# Tuning a minibinder against an SMI1/KNR4 family protein

A tryptophan lies on a beta strand of the target, an SMI1/KNR4 family protein from Bacillota, offering its broad ring among charged and polar neighbors. Our 89-residue minibinder covers this patch. Structures and changes in binding all come from computation, and none has been checked by measurement.

Target sequence: MAQLVNLENNITFKINLLRNEFLDIVDEREDFENWIPFEMVLKVGLEKYEYLNSRGATFSLFEINKLISAVENIISVKLGATSTASFERVDFNSCEGFFGVSLYDTFEEQEVYTDIWINMGAISDGEIYGYDKGFRFVIRTESLSEFVNEIKGQLNELLEVE

Starting binder: RRRRRRRRRRRRRRRRRDDRDRRLADLFDELRDPIIEIRQAAMASAPPEPPRGGTVIVFDIRYTPIPDDGGWAFKYVMFTRVIELRRRR

This is the structural model for those sequences.
């Protein structure tokens, strides 16, 4: 499972890509027409916010690839030869509106600011409409690197035939 | 310049028990992109206090749709809190 962890190790954001009946990939399609089911868990201290795939949450291959590319660019900048390089804010938003992640520079070589937002209506099967909850914290660049590598590994497994 | 193709939604939503609930959900789903833009701007405009020692900035944003000239606009309220996550005894 791919995870982001804050500096104090008391906030975790986890994503798992799934092979189930909601997986909808056809080789001839464009990336934005291929859909990958996921589950997501955000823990903030004792609070837990989760999307379990019983609700059929998906995101497109296009947005996953975009996220991977953006994160790899951040890692390249933060681990480059000079620590004075910076990267522009990256905003990822689930195309079905379940959650989002924003990443932006702290200007410390080993740290990245992270905003995570959760659509509370989507996780409550529509009982809480028009409510988003967001969290801002700091992660290590290494945590981001491990996260993207795990996402890439899971994605490669899902794209294999059979 | 390439236009982004309309994204396909394959998943059929579960049947809702109340037509009012369905219409409200459909409205917020239809207005998703404007809401995302508002949320991004609101969170980006918050004073950046460096979170340390289990500190986290928490945002709560509520949207109220308002009719506007044949479409919709939003009124929103945002609350921002700084909380400290500590282990309890």
């Amino acid at each position: 499972m791919a995870q982001l962890v804050n500096l104090e190790n008391n906030i975790t954001f986890k994503i798992n890509l799934l092979r189930n009946e909601f997986l909808d990939i056809v080789d001839e399609r464009e990336d934005f027409e291929n859909w990958i089911p996921f589950e997501m868990v955000l823990k903030v201290g004792l609070e837990k916010y989760e999307y379990l795939n019983s609700r059929g949450a998906t995101f497109s291959l296009f947005e996953i690839n975009k996220l991977i590319s953006a994160v790899e660019n951040i890692i390249s900048v933060k681990l480059g030869a000079t620590s004075t390089a910076s990267f522009e804010r990256v905003d990822f938003n689930s195309c079905e509106g379940f959650f989002g992640v924003s990443l932006y520079d702290t200007f410390e070589e080993q740290e990245v600011y992270t905003d995570i937002w959760i659509n509370m209506g989507a996780i409550s099967d529509g009982e809480i409409y028009g409510y988003d909850k967001g969290f801002r914290f700091v992660i290590r660049t290494e945590s981001l690197s491990e996260f993207v590598n795990e996402i890439k590994g899971q994605l490669n497994e899902l794209l294999e035939v059979e | 310049r390439r236009r982004r193709r309309r994204r396909r939604r394959r998943r059929r939503r579960r049947r809702r028990r109340d037509d009012r609930d369905r219409r409200l959900a459909d409205l917020f789903d239809e207005l998703r992109d404007p809401i995302i833009e508002i949320r991004q701007a609101a969170m980006a405009s918050a004073p950046p206090e460096p979170p340390r020692g289990g500190t986290v900035i928490v945002f709560d944003i509520r949207y109220t749709p308002i009719p506007d000239d044949g479409g919709w606009a939003f009124k929103y309220v945002m609350f921002t809190r700084v909380i400290e996550l500590r282990r309890r005894r």

The binder's first strand pairs with the target's backbone from G130 to R136. Its second helix lies alongside, placing R39 against that tryptophan, target W117, and in a salt bridge with target D132. Each round makes replacements in the binder and compares the result with the reference, the best design so far.

## Round 1: R4E/A25L

The predicted binding call for R4E/A25L is no change. In the first helix, R4 only grazes target F62, and glutamate finds no lasting partner. In the second, A25 rests on target Y129, a contact leucine loses as the binder shifts. Neither original contact appears essential. The starting design remains the reference.

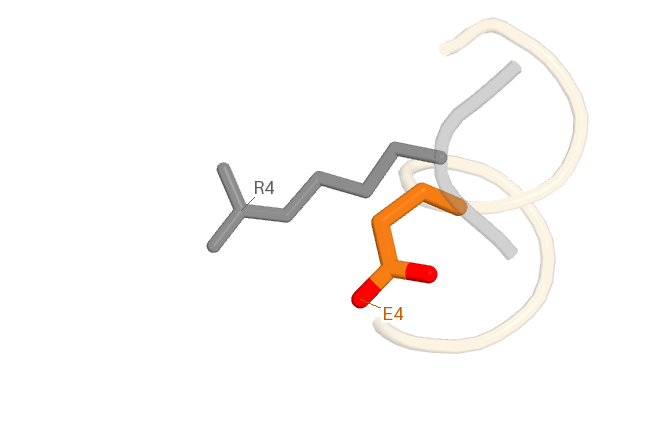
R4E, with the old binder overlaid on the new pose, the old side chain gray and the new orange; target residues, blue in other close-ups, are too distant to draw. Dashes in these pictures mark polar contacts in a single prediction; only those that persist from model to model count as bonds in the text.

## Round 2: R6S/M43I

Introduced into this binder, R6S/M43I is predicted to be neutral. S6 meets target W35, where arginine had no stable contact. In the second helix, M43 touches target D115 and makes a backbone hydrogen bond with target R136; isoleucine exchanges both for packing against target W117. The trade may be an even one, and neither replacement is kept.

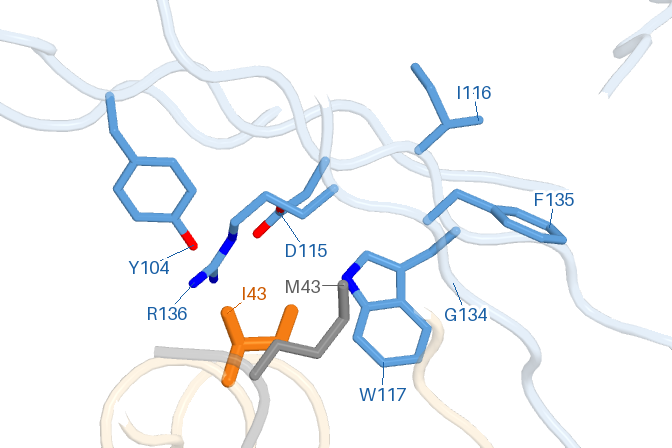
M43I among target residues including D115, W117 and R136.

## Round 3: R5I/R32N

The R5I/R32N variant is expected to bind as well as the reference. I5 only brushes the target. R32, in the second helix, lies along the target's C95–G97 loop and hydrogen-bonds to the backbone of C95, whereas the shorter asparagine hardly reaches. This loop contact seems dispensable, and the reference stands.

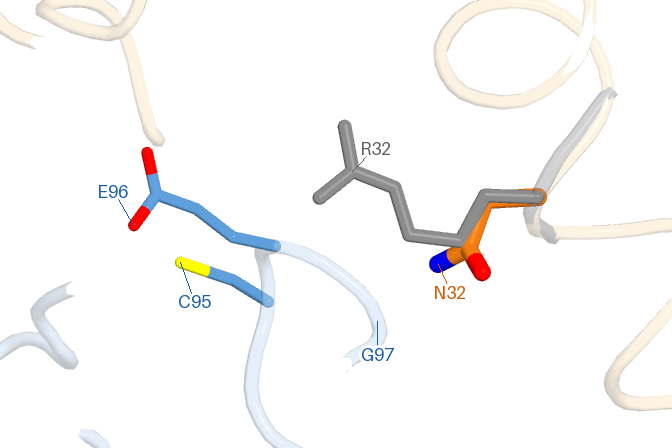
R32N beside target C95, E96 and G97.

## Round 4: I57V/F59L

Predicted binding with I57V/F59L worsens, so both are dropped. These positions lie in the pairing strand and retain their backbone hydrogen bonds. V57 still leans on target R136. Position 59 stays against target G134 but leaves R136 for W117. A flat ring may cover the glycine and the arginine's long side chain better than leucine can, though this round cannot separate the two replacements.

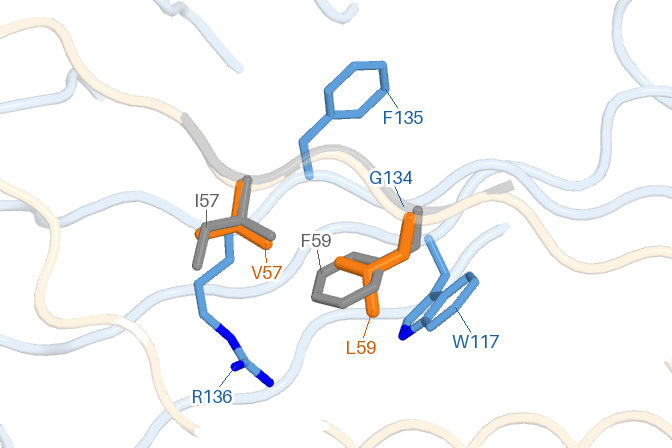
I57V and F59L with target W117, G134, F135 and R136.

## Round 5: D21S/D60M

For D21S/D60M, the computed call is no change in binding. Position 21, in the second helix, skims target Y129 either way. On the strand, methionine preserves packing against target Y131 but gives up aspartate's hydrogen bond to it and a salt bridge with target K133. Such polar bonds may yield little because water competes for them. The reference is unchanged.

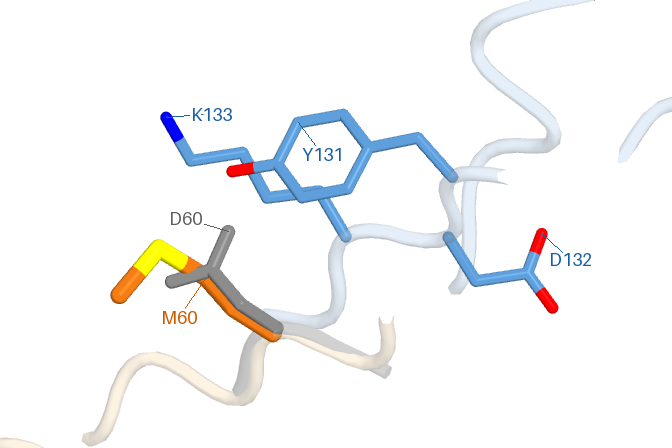
D60M beside target Y131, D132 and K133.

## Round 6: R32N/R39D

R32N/R39D is a large predicted setback and is discarded. The variant cannot be placed reliably on the target, so we must reason from the old contacts. Since R32N is tolerated in round 3, suspicion falls on R39D. It removes a long side chain from target W117 and would put a negative charge near target D132, its former salt-bridge partner.

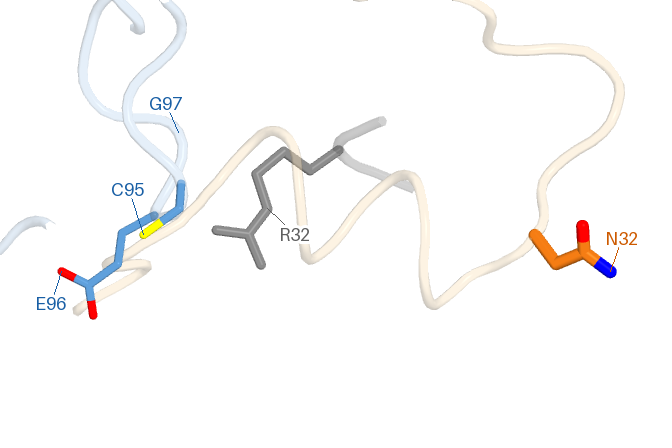
R32N near target C95, E96 and G97, with the variant overlaid on the earlier pose.

## Round 7: R81L/L85V

The R81L/L85V variant is modelled to engage the target as strongly as the reference does. Leucine in the second strand removes a positive charge near target K133, while valine in the final loop loses L85's hold on target N10, I11, V44 and G45. As the binder shifts, its R86 pairs with target E47 but also approaches K133. These effects may cancel; neither replacement is retained.

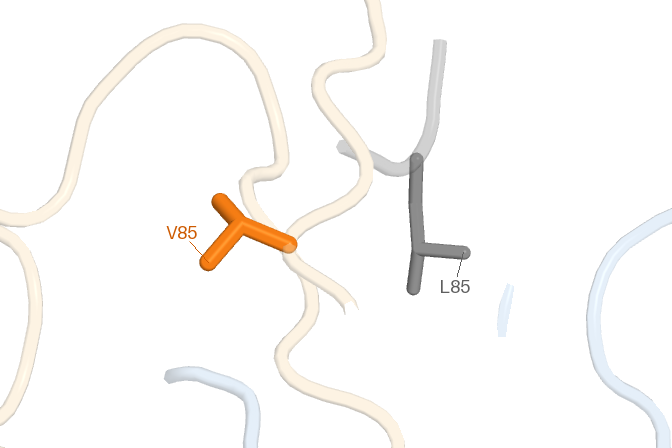
L85V, with the old binder overlaid on the new pose and no target residue near enough to draw.

## Round 8: R4Y/R11E

The predicted call for R4Y/R11E is no change. Both sit in the first helix. Y4 settles against target W35, while E11 loses arginine's faint contact with target R55 and A57. A new aromatic contact evidently does not guarantee a better design, and the reference stays.

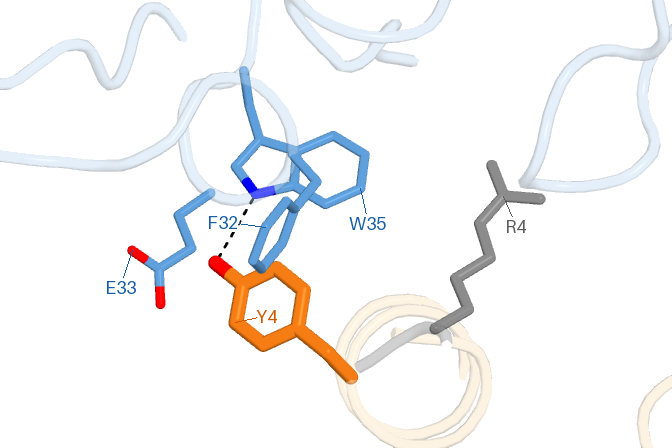
R4Y near target F32, E33 and W35, with the old binder overlaid on the new pose.

## Round 9: F28Y/R32N

In this binder, F28Y/R32N is computed to be neutral. Tyrosine in the second helix covers target Y129 and G130 just as phenylalanine does, suggesting room for the hydroxyl but no use for it. N32 again makes only glancing contact with the target loop around C95. Neither is carried forward.

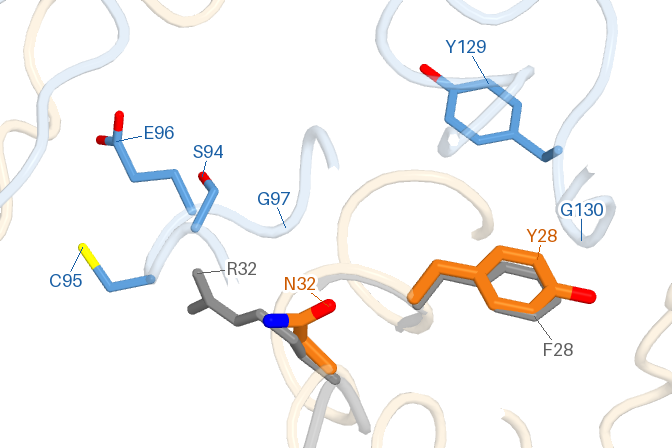
F28Y and R32N with target S94 through G97, Y129 and G130.

## Round 10: R39I/M43Y

The R39I/M43Y variant is expected to bind as tightly as the reference, which stays. I39 loses the salt bridge but still touches target W117 and D132. Y43 lies against target W117 and G134 and hydrogen-bonds to the G134 backbone, possibly compensating. A positive charge at binder position 39 is thus unnecessary in this pairing, so round 6 may reflect repulsion or lost packing more than the missing bridge.

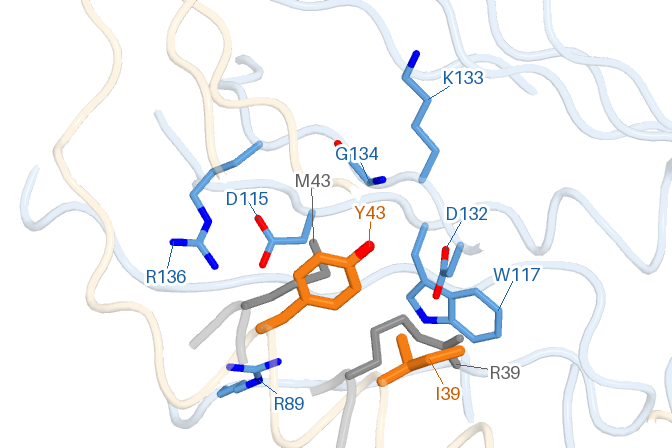
R39I and M43Y among target residues including W117, D132 and G134.

## Round 11: R11W/M43L

Predicted binding with R11W/M43L holds. W11 finds no stable partner. L43 keeps the backbone hydrogen bond with target R136 but leaves target D115. Position 43 has now accepted isoleucine, tyrosine and leucine, so its exact shape seems unimportant. Neither replacement is adopted.

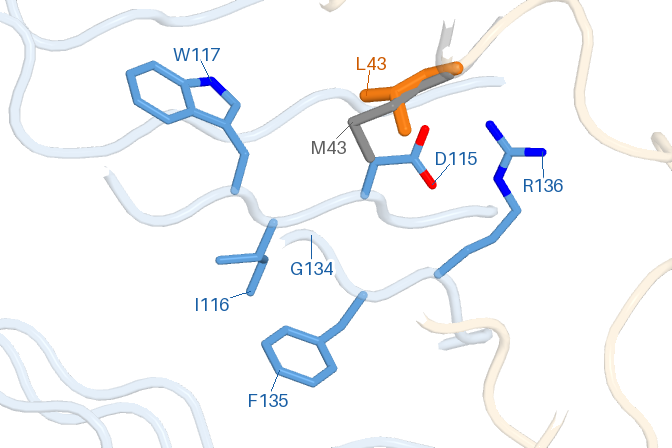
M43L near target D115, W117, G134 and R136.

## Round 12: F59L/L85Y

The F59L/L85Y variant is modelled to engage the target less strongly than the reference and is set aside. L59 retains its backbone hydrogen bond with target G134 but no longer packs against G134 or R136. Y85 leaves target I11, keeps its other neighbors and adds a backbone hydrogen bond with target N10. F59L, shared with round 4, is the likelier cause.

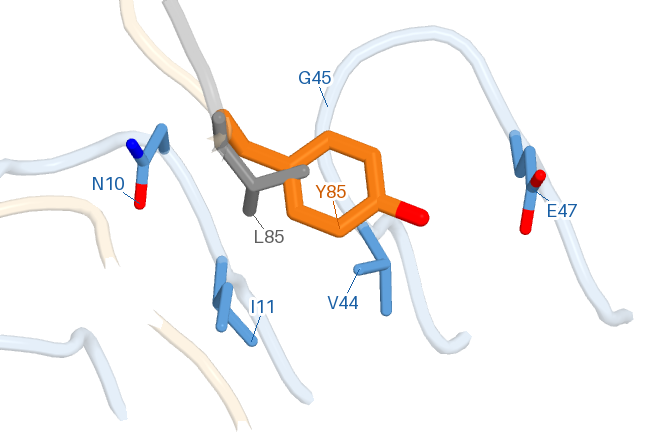
L85Y with target N10, I11, V44, G45 and E47.

## Round 13: A46V/P48L

The predicted binding call for A46V/P48L is a gain. Both positions lie in the loop between the second helix and the pairing strand, where the original residues merely graze target R136. With the binder repositioned, V46 makes a backbone hydrogen bond with R136, and L48 nestles against target Y104, Y113 and R136.

Leucine plausibly buries the tyrosine rings away from water, and removing proline may free the loop to reach them. The two replacements share the credit, and this variant becomes the reference.

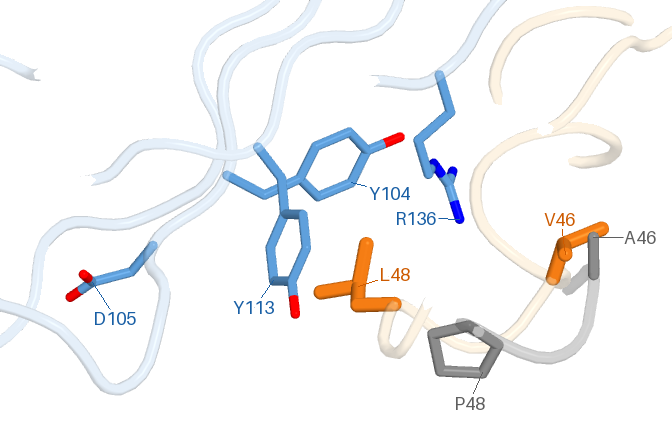
A46V and P48L with target Y104, D105, Y113 and R136.

## Round 14: G53P/I61L

Introduced into the new reference, G53P/I61L is a predicted improvement. P53, like glycine, hardly touches target E8, though it may stiffen the loop. On the strand, L61 keeps the backbone hydrogen bond with target D132 and adds packing against it, perhaps because leucine branches farther from the backbone than isoleucine.

The binder also shifts: its R39 gains a hydrogen bond to target N93 and its M43 moves onto target W117, while M43 and V46 lose their backbone bonds with target R136. The gain cannot be assigned to one replacement, and both enter the reference.

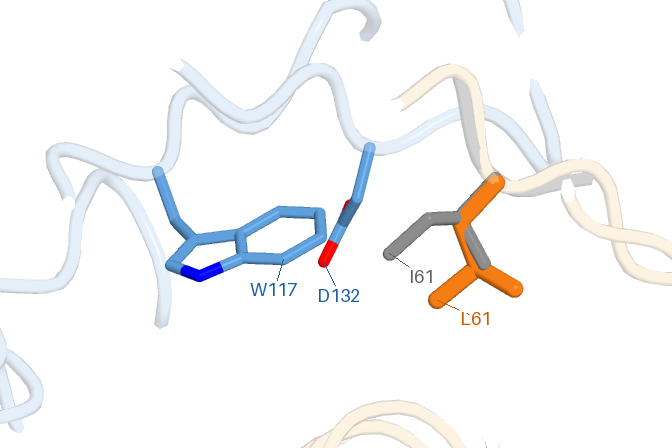
I61L beside target W117 and D132.

## Round 15: Q40N/I57V

The Q40N/I57V variant is expected to bind as well as the reference, which stands. Position 40, in the second helix, swaps a faint contact with target D91 for one with R89. V57 preserves both backbone pairing and packing with target R136. Its tolerance here further implicates F59L in round 4.

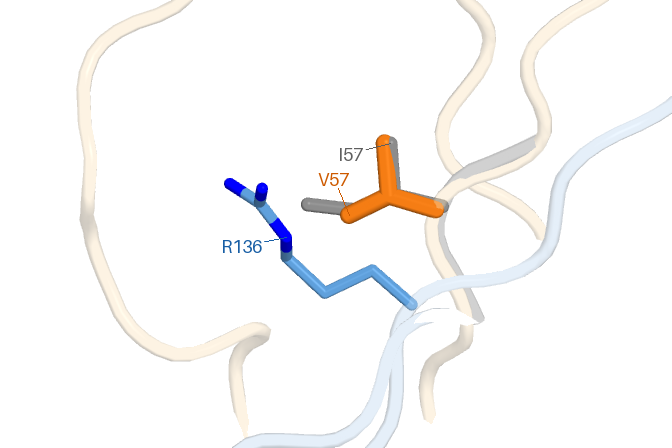
I57V against target R136.

## Round 16: V56A/L61I

Predicted binding with V56A/L61I worsens. V56 sits against target I11 and F135, and the smaller alanine loses that packing. Restoring isoleucine at 61 keeps the backbone bond with target D132 but gives up the packing there. Either loss along the strand could matter, as could the accompanying shift of the binder. The reference keeps V56 and L61.

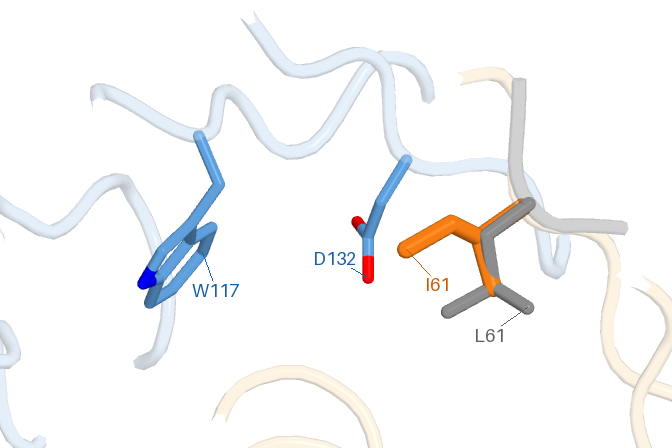
L61I beside target W117 and D132.

## Round 17: R9Q/F59L

The R9Q/F59L variant is modelled to engage the target far less strongly than the reference and is rejected. No reliable bound arrangement emerges. In the reference, R9 of the first helix has no lasting target contact, whereas F59 spans target W117, G134 and R136. Every variant carrying F59L has fared worse, whatever accompanies it, which points to the ring even though it is never replaced alone.

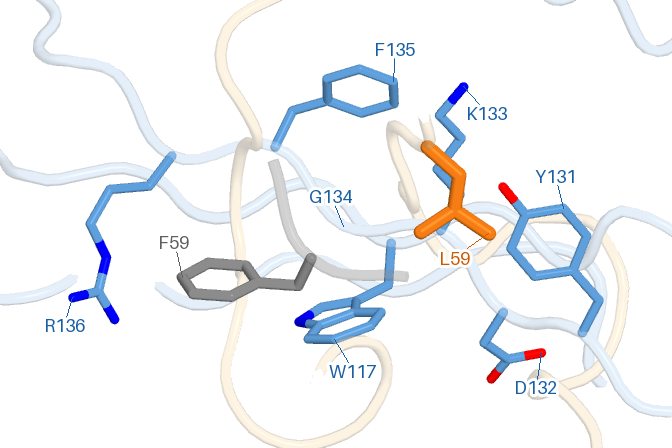
F59L near target W117 and Y131 through R136, with the variant overlaid on the earlier pose.

## Round 18: I36V/P51A

For I36V/P51A, the computed call is no change. V36, in the second helix, still meets target N93. In the loop, alanine loses proline's contacts with target R136 and F137. As the pose adjusts, binder F28 reaches target G130 and binder R32 forms a salt bridge with target D132, which may offset the loss. The reference stays.

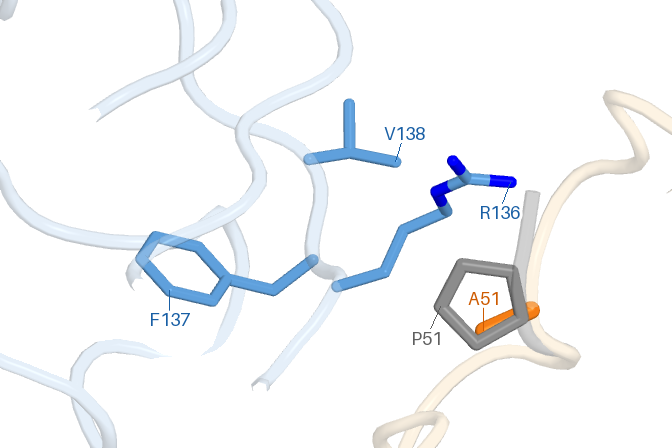
P51A near target R136, F137 and V138.

## What this target wants from a binder

The best design is the round 14 variant, carrying A46V/P48L/G53P/I61L. It is predicted to bind far better than the start, with a confidently modelled interface.

Final binder: RRRRRRRRRRRRRRRRRDDRDRRLADLFDELRDPIIEIRQAAMASVPLEPPRPGTVIVFDLRYTPIPDDGGWAFKYVMFTRVIELRRRR

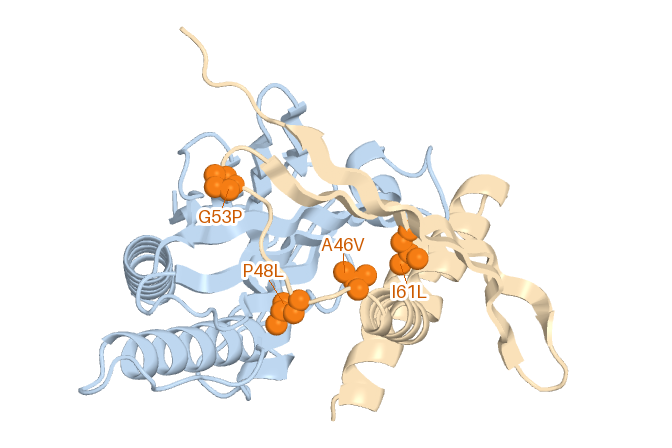
The final complex, with the target pale blue, the binder pale orange and the A46V/P48L/G53P/I61L side chains as orange spheres.

The predictions favor a strand that pairs with the target's G130–R136 backbone through binder positions 57, 59, 61 and 63, and that carries well-fitted nonpolar side chains. The strongest case is for phenylalanine at 59, against target W117, G134 and R136. Valine at 56, against target I11 and F135, and leucine at 61 also appear useful. In the preceding loop, the predictions favor leucine at 48 against target Y104 and Y113, together with V46 and P53, although all this evidence comes from paired replacements.

On the second helix, position 39 appears to need a side chain that can cover target W117: arginine serves, as does isoleucine alongside Y43. Position 43 accepts several sizable, largely nonpolar residues. The polar bonds of binder R32 and D60 seem optional, and changes to the first helix bring no predicted gain. The choices to avoid are leucine at 59, aspartate at 39 facing target D132, and alanine at 56 combined with isoleucine at 61.